A methionine lies on one helix of the target site, in a nonpolar patch that it shares with several leucines and that is bordered by mostly acidic side chains. The target is a TetR family transcriptional regulator C-terminal domain-containing protein from Laribacter hongkongensis, and the binder is a 92-residue helical minibinder. All structures and binding outcomes here are computed, and none is measured.

Target sequence: MQALVDNIRQGVQENLAPDHSALQLEMLAEAARNPKVAELLRDADTAARQRLHDLLVSPRTSLTPEQASDLHGALDTLCTLFNGLLIRAVLHPQLDREALVRSIQRAVLGILAPLEGLFQPA

Starting binder: SVIRKLLKLFKEYVENLENPYVRRQLETFLDKVDNNKDEEEVEELLITLIKIGIRAKLSYEEVKEYFEKKVEDDKELKEEFIKILDKIEKEE

The starting binder meets the target mainly through its second and third helices. Each variant is made from the current lead, the best design up to that point, and compared with it.

## Variant 1

With Gln25Tyr and Lys32Ile, both in helix 2, the predicted affinity of the binder for the target rises. Gln25 hydrogen-bonds to target His20 and Gln24. Tyr25 gives up those bonds but lies against His20, Leu23, Gln24 and Met27. Ile32 keeps the lysine's contacts with target Leu40 and Asp43 and adds Ala44. Better coverage of nonpolar surface is a likely explanation, though the swaps cannot be credited separately. Both are carried forward.

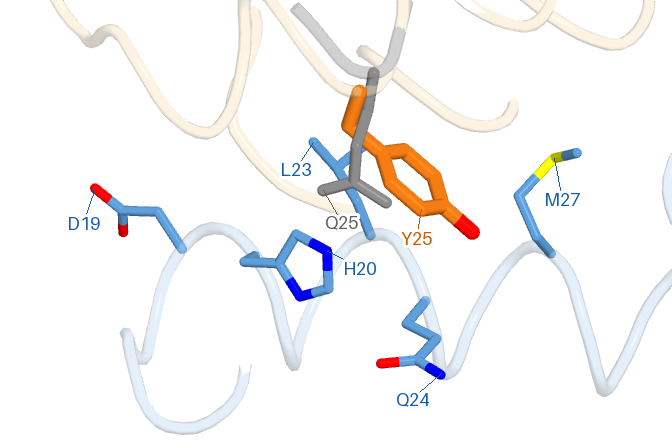
Gln25Tyr beside target His20, Leu23, Gln24 and Met27, with the old side chain gray, the new one orange and target residues blue. The close-ups each come from a single predicted structure, whose polar contacts are dashed; the discussion ignores those that don't recur across predictions.

## Variant 2

If Leu26Met, Glu44Leu and Ala56Pro are applied, binding is expected to drop sharply. In the current lead, Leu26 grazes target Leu23, Glu44 meets Lys36, and Ala56 rests on Ala22 and Leu23. The variant cannot be placed reliably on the target. Proline may distort the end of helix 3, but any of the swaps could contribute, and none is kept.

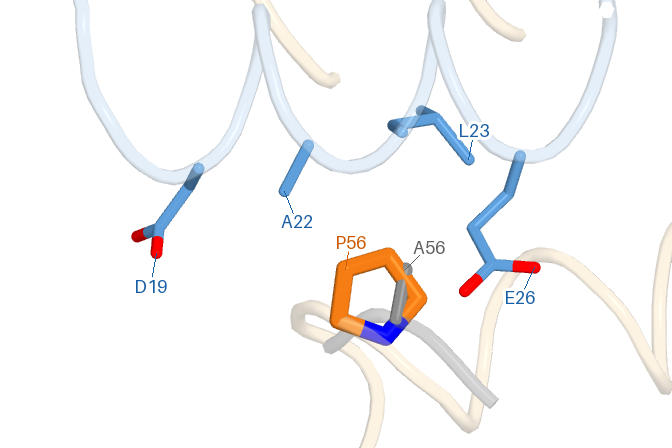
Ala56Pro with target Asp19, Ala22, Leu23 and Glu26.

## Variant 3

For Glu72Lys, the predicted outcome is essentially no change in affinity. Neither side chain makes a lasting target contact from this position in helix 4, which probably explains why reversing the charge matters so little. Glu72 stays.

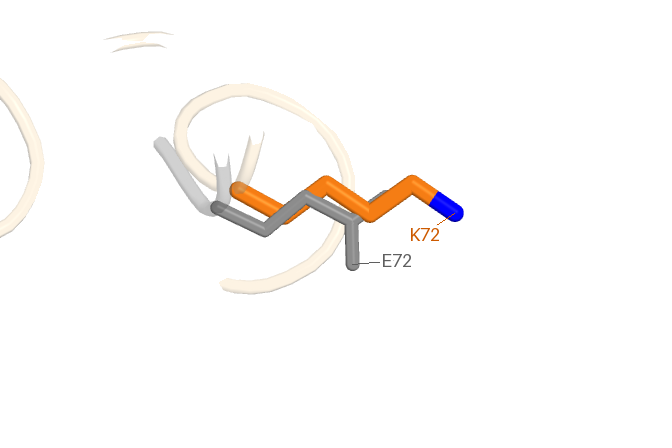
Glu72Lys, with no target residue near enough to draw.

## Variant 4

With Glu41Phe and Ile52Arg, computed affinity falls steeply. Both positions are in helix 3, where Glu41 touches target Lys36 and Ile52 sits against Glu26, Met27 and Glu30. Arginine might seem suited to those glutamates, but no dependable complex emerges. Either larger side chain could be hard to accommodate, and both are discarded.

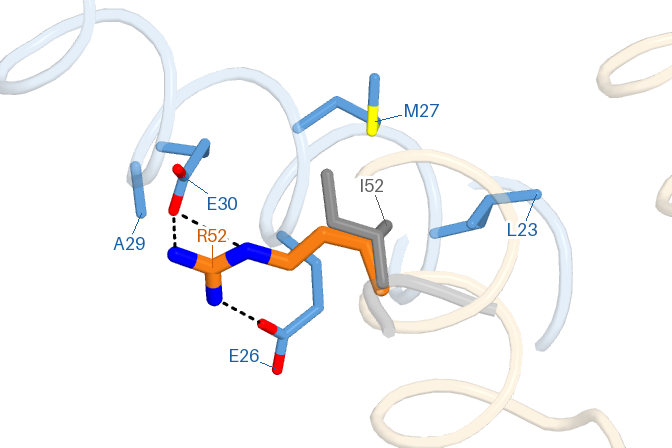
Ile52Arg with target Leu23, Glu26, Met27, Ala29 and Glu30.

## Variant 5

If Lys37Glu is introduced, binding is predicted to stay flat. The position lies in the loop between helices 2 and 3 and has no stable contact with the target before or after the swap. The current lead is unchanged.

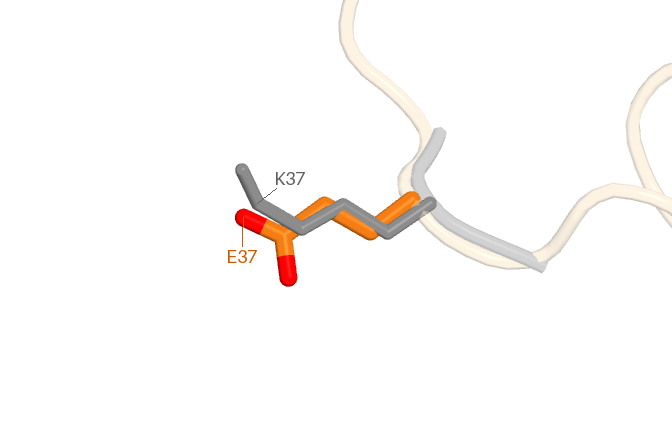
Lys37Glu, with no target residue within drawing range.

## Variant 6

For Glu41Asp, the prediction is about the same affinity. The shorter acid forms a salt bridge with target Lys36 and no longer lies close to the like charge of target Glu39. These changes look favorable but bring no clear gain, perhaps because exposed charges are well screened by water. The swap is not adopted.

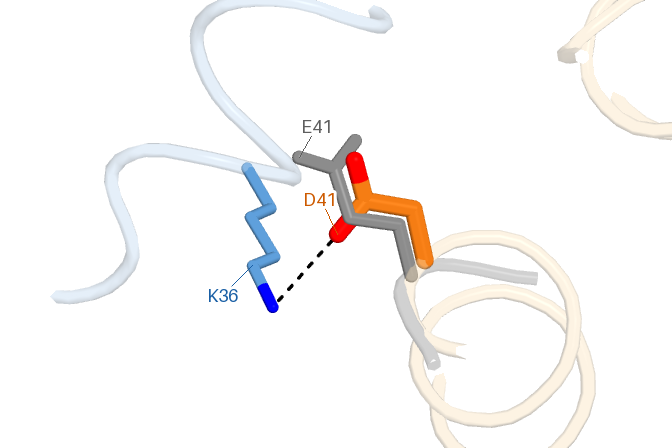
Glu41Asp beside target Lys36.

## Variant 7

With Thr28Glu, Phe29Leu and Lys69Asp, modelled affinity rises. In helix 2, Thr28 only brushes target Ala44, whereas Glu28 forms a salt bridge with Arg51. Leu29 retains the phenylalanine's contacts with target Leu40 and Leu41 but loses Met27 and Ala44. Position 69, in helix 4, has no persistent contact in either form.

The new charge pair is a plausible source of the gain, although a better fit of the smaller leucine is also possible. All three swaps enter the current lead.

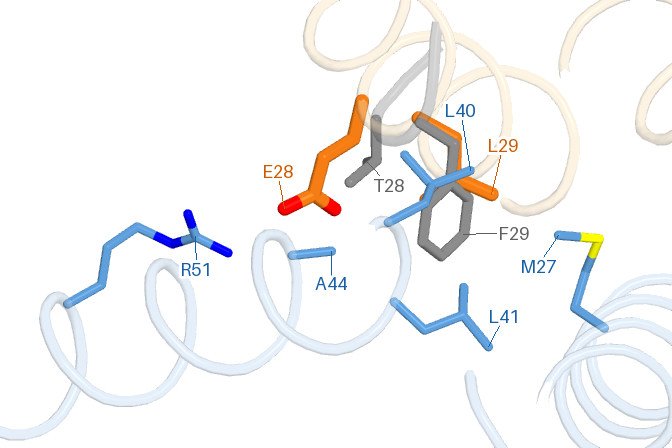
Phe29Leu and Thr28Glu with target Met27, Leu40, Leu41, Ala44 and Arg51.

## Variant 8

If Tyr21Pro and Tyr25Trp are applied, binding is expected to go down. Pro21, early in helix 2, touches target Glu14, Ala17 and His20, as the tyrosine does. Trp25 keeps its predecessor's partners and also reaches target Leu41. The contacts therefore do not explain the loss. Proline may offer too little surface, or tryptophan may fit less comfortably. Both tyrosines stay.

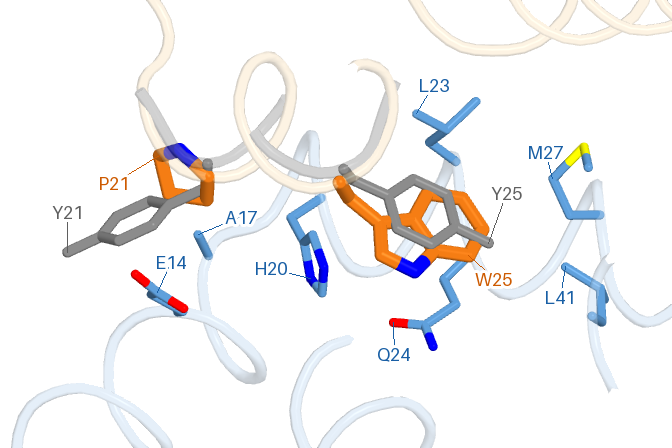
Tyr25Trp and Tyr21Pro with target Glu14, Ala17, His20, Leu23, Gln24, Met27 and Leu41.

## Variant 9

For Lys57Ala, the predicted outcome is a gain of affinity. Lys57, in the loop after helix 3, forms a salt bridge with target Asp19, which alanine hardly reaches. Binder Asn19 also loses its hydrogen bond to that aspartate. Meanwhile, binder Ala56 settles against target Ala22, and binder Arg55 no longer sits near the like charge of Arg33.

The shorter side chain may let this end of the helix seat better, although the contacts give no firm explanation. Ala57 joins the current lead.

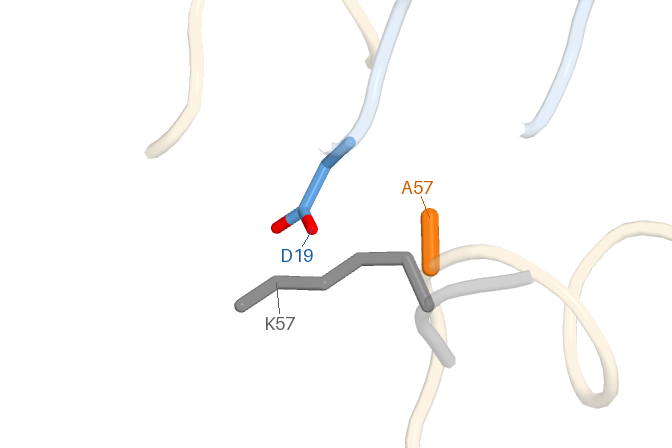
Lys57Ala beside target Asp19.

## Variant 10

With Leu49Val, predicted affinity stays about where it was. Leu49, in helix 3, touches target Met27 and Leu40, and the shorter valine makes only glancing contact with them. Binder Leu29 now reaches Met27 and may partly compensate. Leu49 is retained.

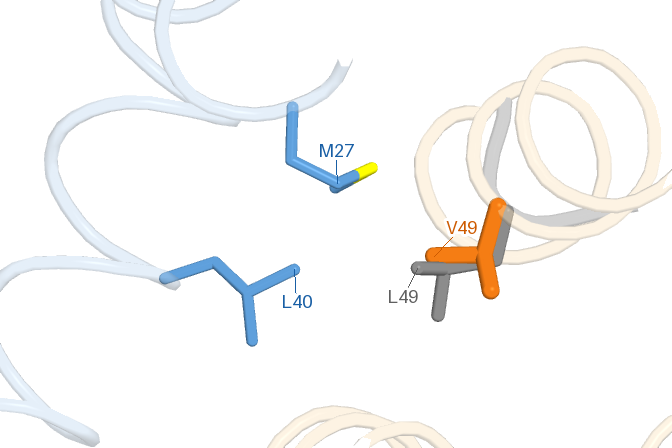
Leu49Val with target Met27 and Leu40.

## Variant 11

If Tyr25Gly is applied, computed binding weakens greatly. The ring's contacts with target His20 and Met27 disappear, and glycine scarcely meets Leu23 and Gln24. This single swap shows how much the modelled interface depends on position 25. Lost packing is the likely cause, and glycine may also loosen helix 2. Tyr25 stays.

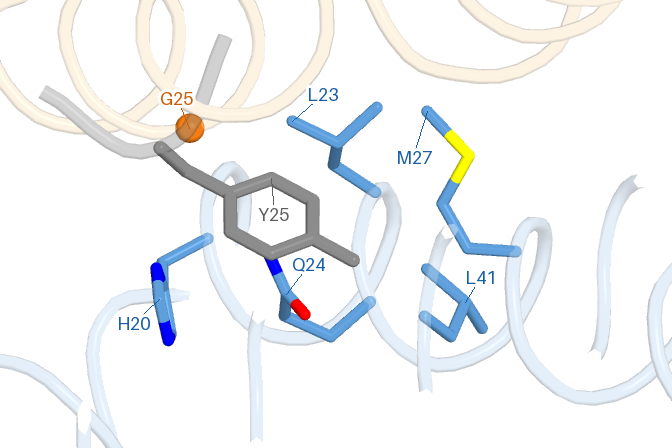
Tyr25Gly with target His20, Leu23, Gln24, Met27 and Leu41.

## Variant 12

For Ile52Glu, the prediction is little change in affinity. Glu52 still lies against target Glu26 and Met27, but brings a negative charge close to Glu26 and Glu30. The repulsion this suggests does not show in the outcome. A new hydrogen bond from binder Glu44 to target Asn34 may offset it, or the carboxylate may remain exposed to water. The current lead keeps Ile52.

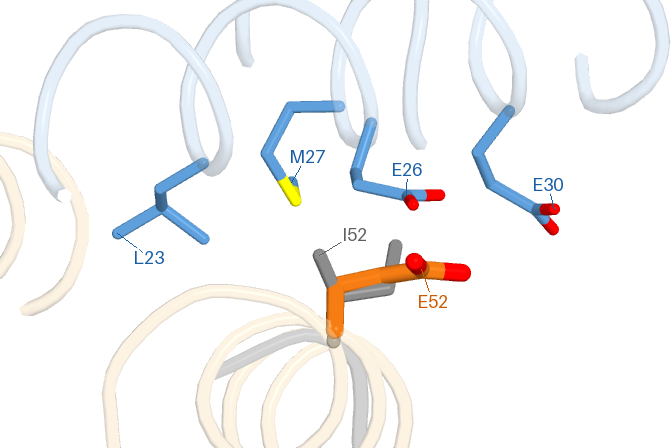
Ile52Glu with target Leu23, Glu26, Met27 and Glu30.

## Variant 13

With Tyr21Ala and Gly53Tyr, predicted affinity falls. Ala21 still touches target Glu14 and His20 but loses Ala17. In helix 3, Tyr53 makes no more than the faint contact that glycine has with target Leu23, and binder Ala56 loses touch with Ala22. Removing one ring may cost useful surface, while adding the other may crowd the helix. Their effects are not separated, and neither swap is kept.

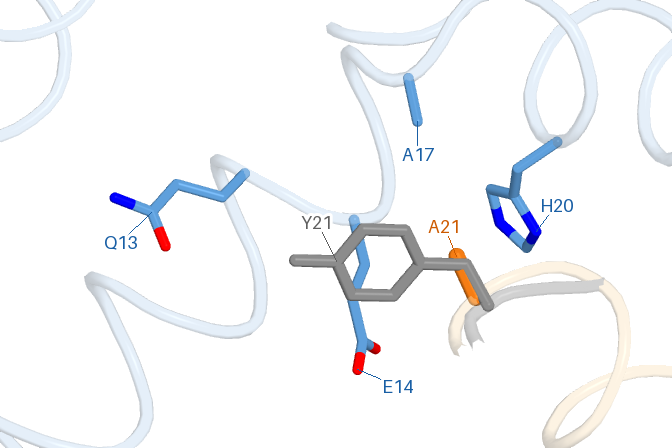
Tyr21Ala with target Gln13, Glu14, Ala17 and His20.

## Variant 14

If Glu28Asn and Leu49Arg are introduced, binding is expected to fall drastically. The first removes the charge that pairs with target Arg51. The second puts a long, charged side chain where leucine meets target Met27 and Leu40. Both could be costly, but the model finds no trustworthy binding arrangement from which to judge. The current lead stands.

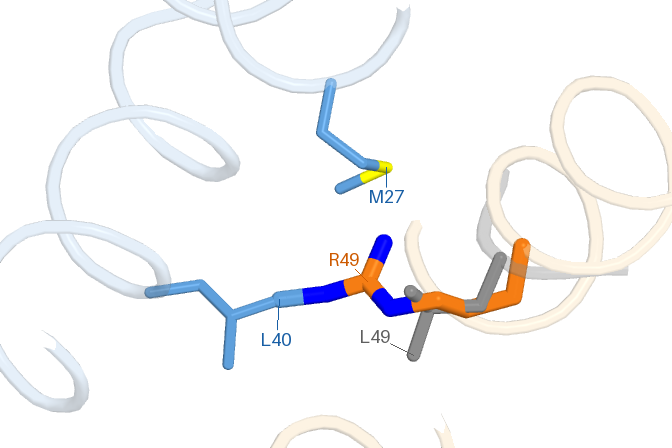
Leu49Arg with target Met27 and Leu40.

## Variant 15

For Ile52Val, the predicted outcome is roughly unchanged affinity. Valine preserves the contacts with target Glu26, Met27 and Glu30, and binder Arg55 gains a salt bridge with Glu30. Together with the glutamate variant, this suggests that position 52 tolerates some variation in size and polarity. The swap is not carried forward.

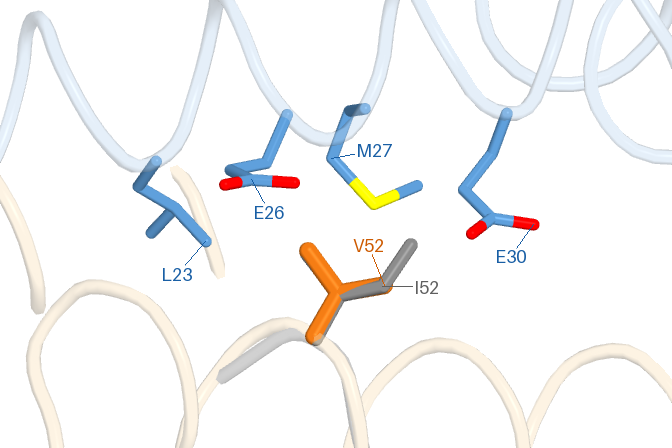
Ile52Val with target Leu23, Glu26, Met27 and Glu30.

## Variant 16

With Lys5Ile, modelled affinity holds level. Neither residue engages the target consistently from helix 1, so the added nonpolar surface apparently has nothing to contribute to the interface. Lys5 remains.

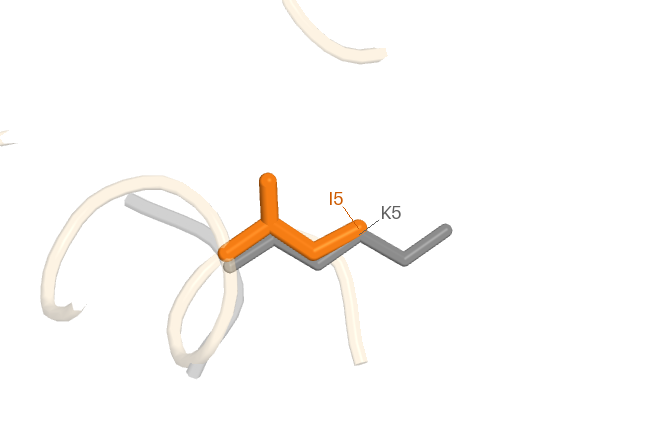
Lys5Ile, with no target residue close enough to show.

## Variant 17

If Tyr25Gln and Ile32Lys are applied, restoring two starting residues, predicted binding goes down markedly. Gln25 recovers its hydrogen bonds to target His20 and Gln24 but loses Met27. Lys32 touches target Leu40, Asp43 and Ala44, as isoleucine does. The hydrogen bonds appear to be a poor substitute for the ring, although the lysine may share responsibility. Both swaps are rejected.

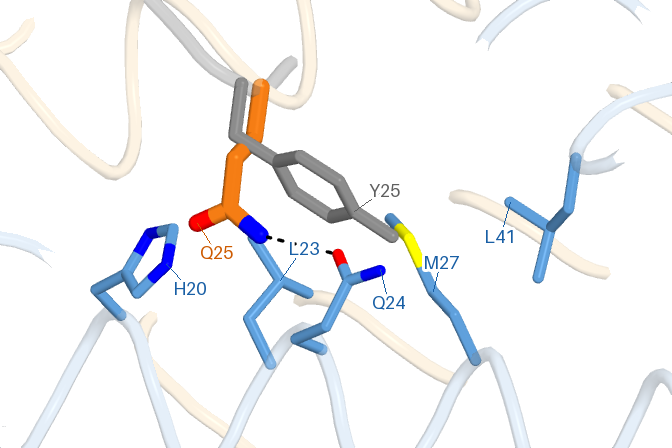
Tyr25Gln with target His20, Leu23, Gln24, Met27 and Leu41.

## The resulting design

The best design overall is variant 9, which carries Gln25Tyr, Thr28Glu, Phe29Leu, Lys32Ile, Lys57Ala and Lys69Asp. It is predicted to bind far better than the starting binder, and its interface is modelled with confidence.

Final binder: SVIRKLLKLFKEYVENLENPYVRRYLEELLDIVDNNKDEEEVEELLITLIKIGIRAALSYEEVKEYFEDKVEDDKELKEEFIKILDKIEKEE

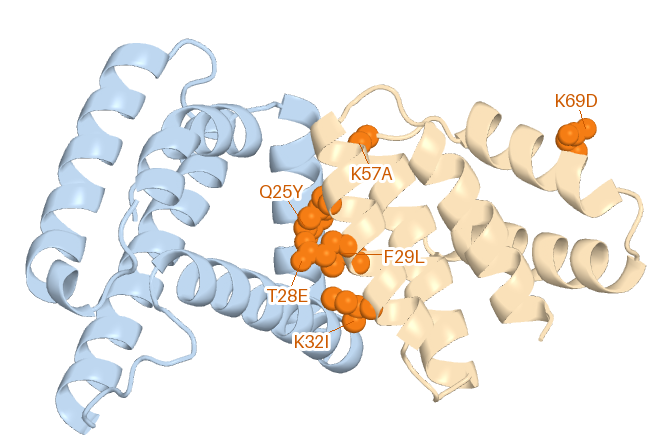
The whole final complex, with the target pale blue, the binder pale orange and side chains that differ from the start as orange spheres.

## What the predictions favor

The predictions favor a binder that covers target Leu23, Met27, Leu40 and Leu41 with aromatic and aliphatic side chains. The strongest evidence is for tyrosine at binder position 25, spanning target His20, Leu23, Gln24 and Met27. Leu29 and Ile32 continue the coverage toward target Leu40 and Ala44, and Tyr21 extends it to Ala17, although these positions are tested only in combination. On helix 3, leucine or valine serves at position 49, while position 52 accepts isoleucine, valine or glutamate.

Around this patch, the best design pairs its Arg24 with target Glu14, its Glu28 with Arg51, its Glu44 with Lys36 and its Arg55 with Glu26. A salt bridge alone does not ensure better predicted binding, however: adding one at position 41 changes little, and alanine is favored over a bridging lysine at position 57. Swaps away from the interface, at positions 5, 37 and 72, offer no predicted benefit.

The clearest thing to avoid is stripping the side chain from position 25. The predictions also disfavor restoring Gln25 with Lys32, and pairing Trp25 with Pro21 or Ala21 with Tyr53. Arginine at 49 or 52, phenylalanine at 41 and proline at 56 warrant caution, since each appears in a combination that yields no reliable complex.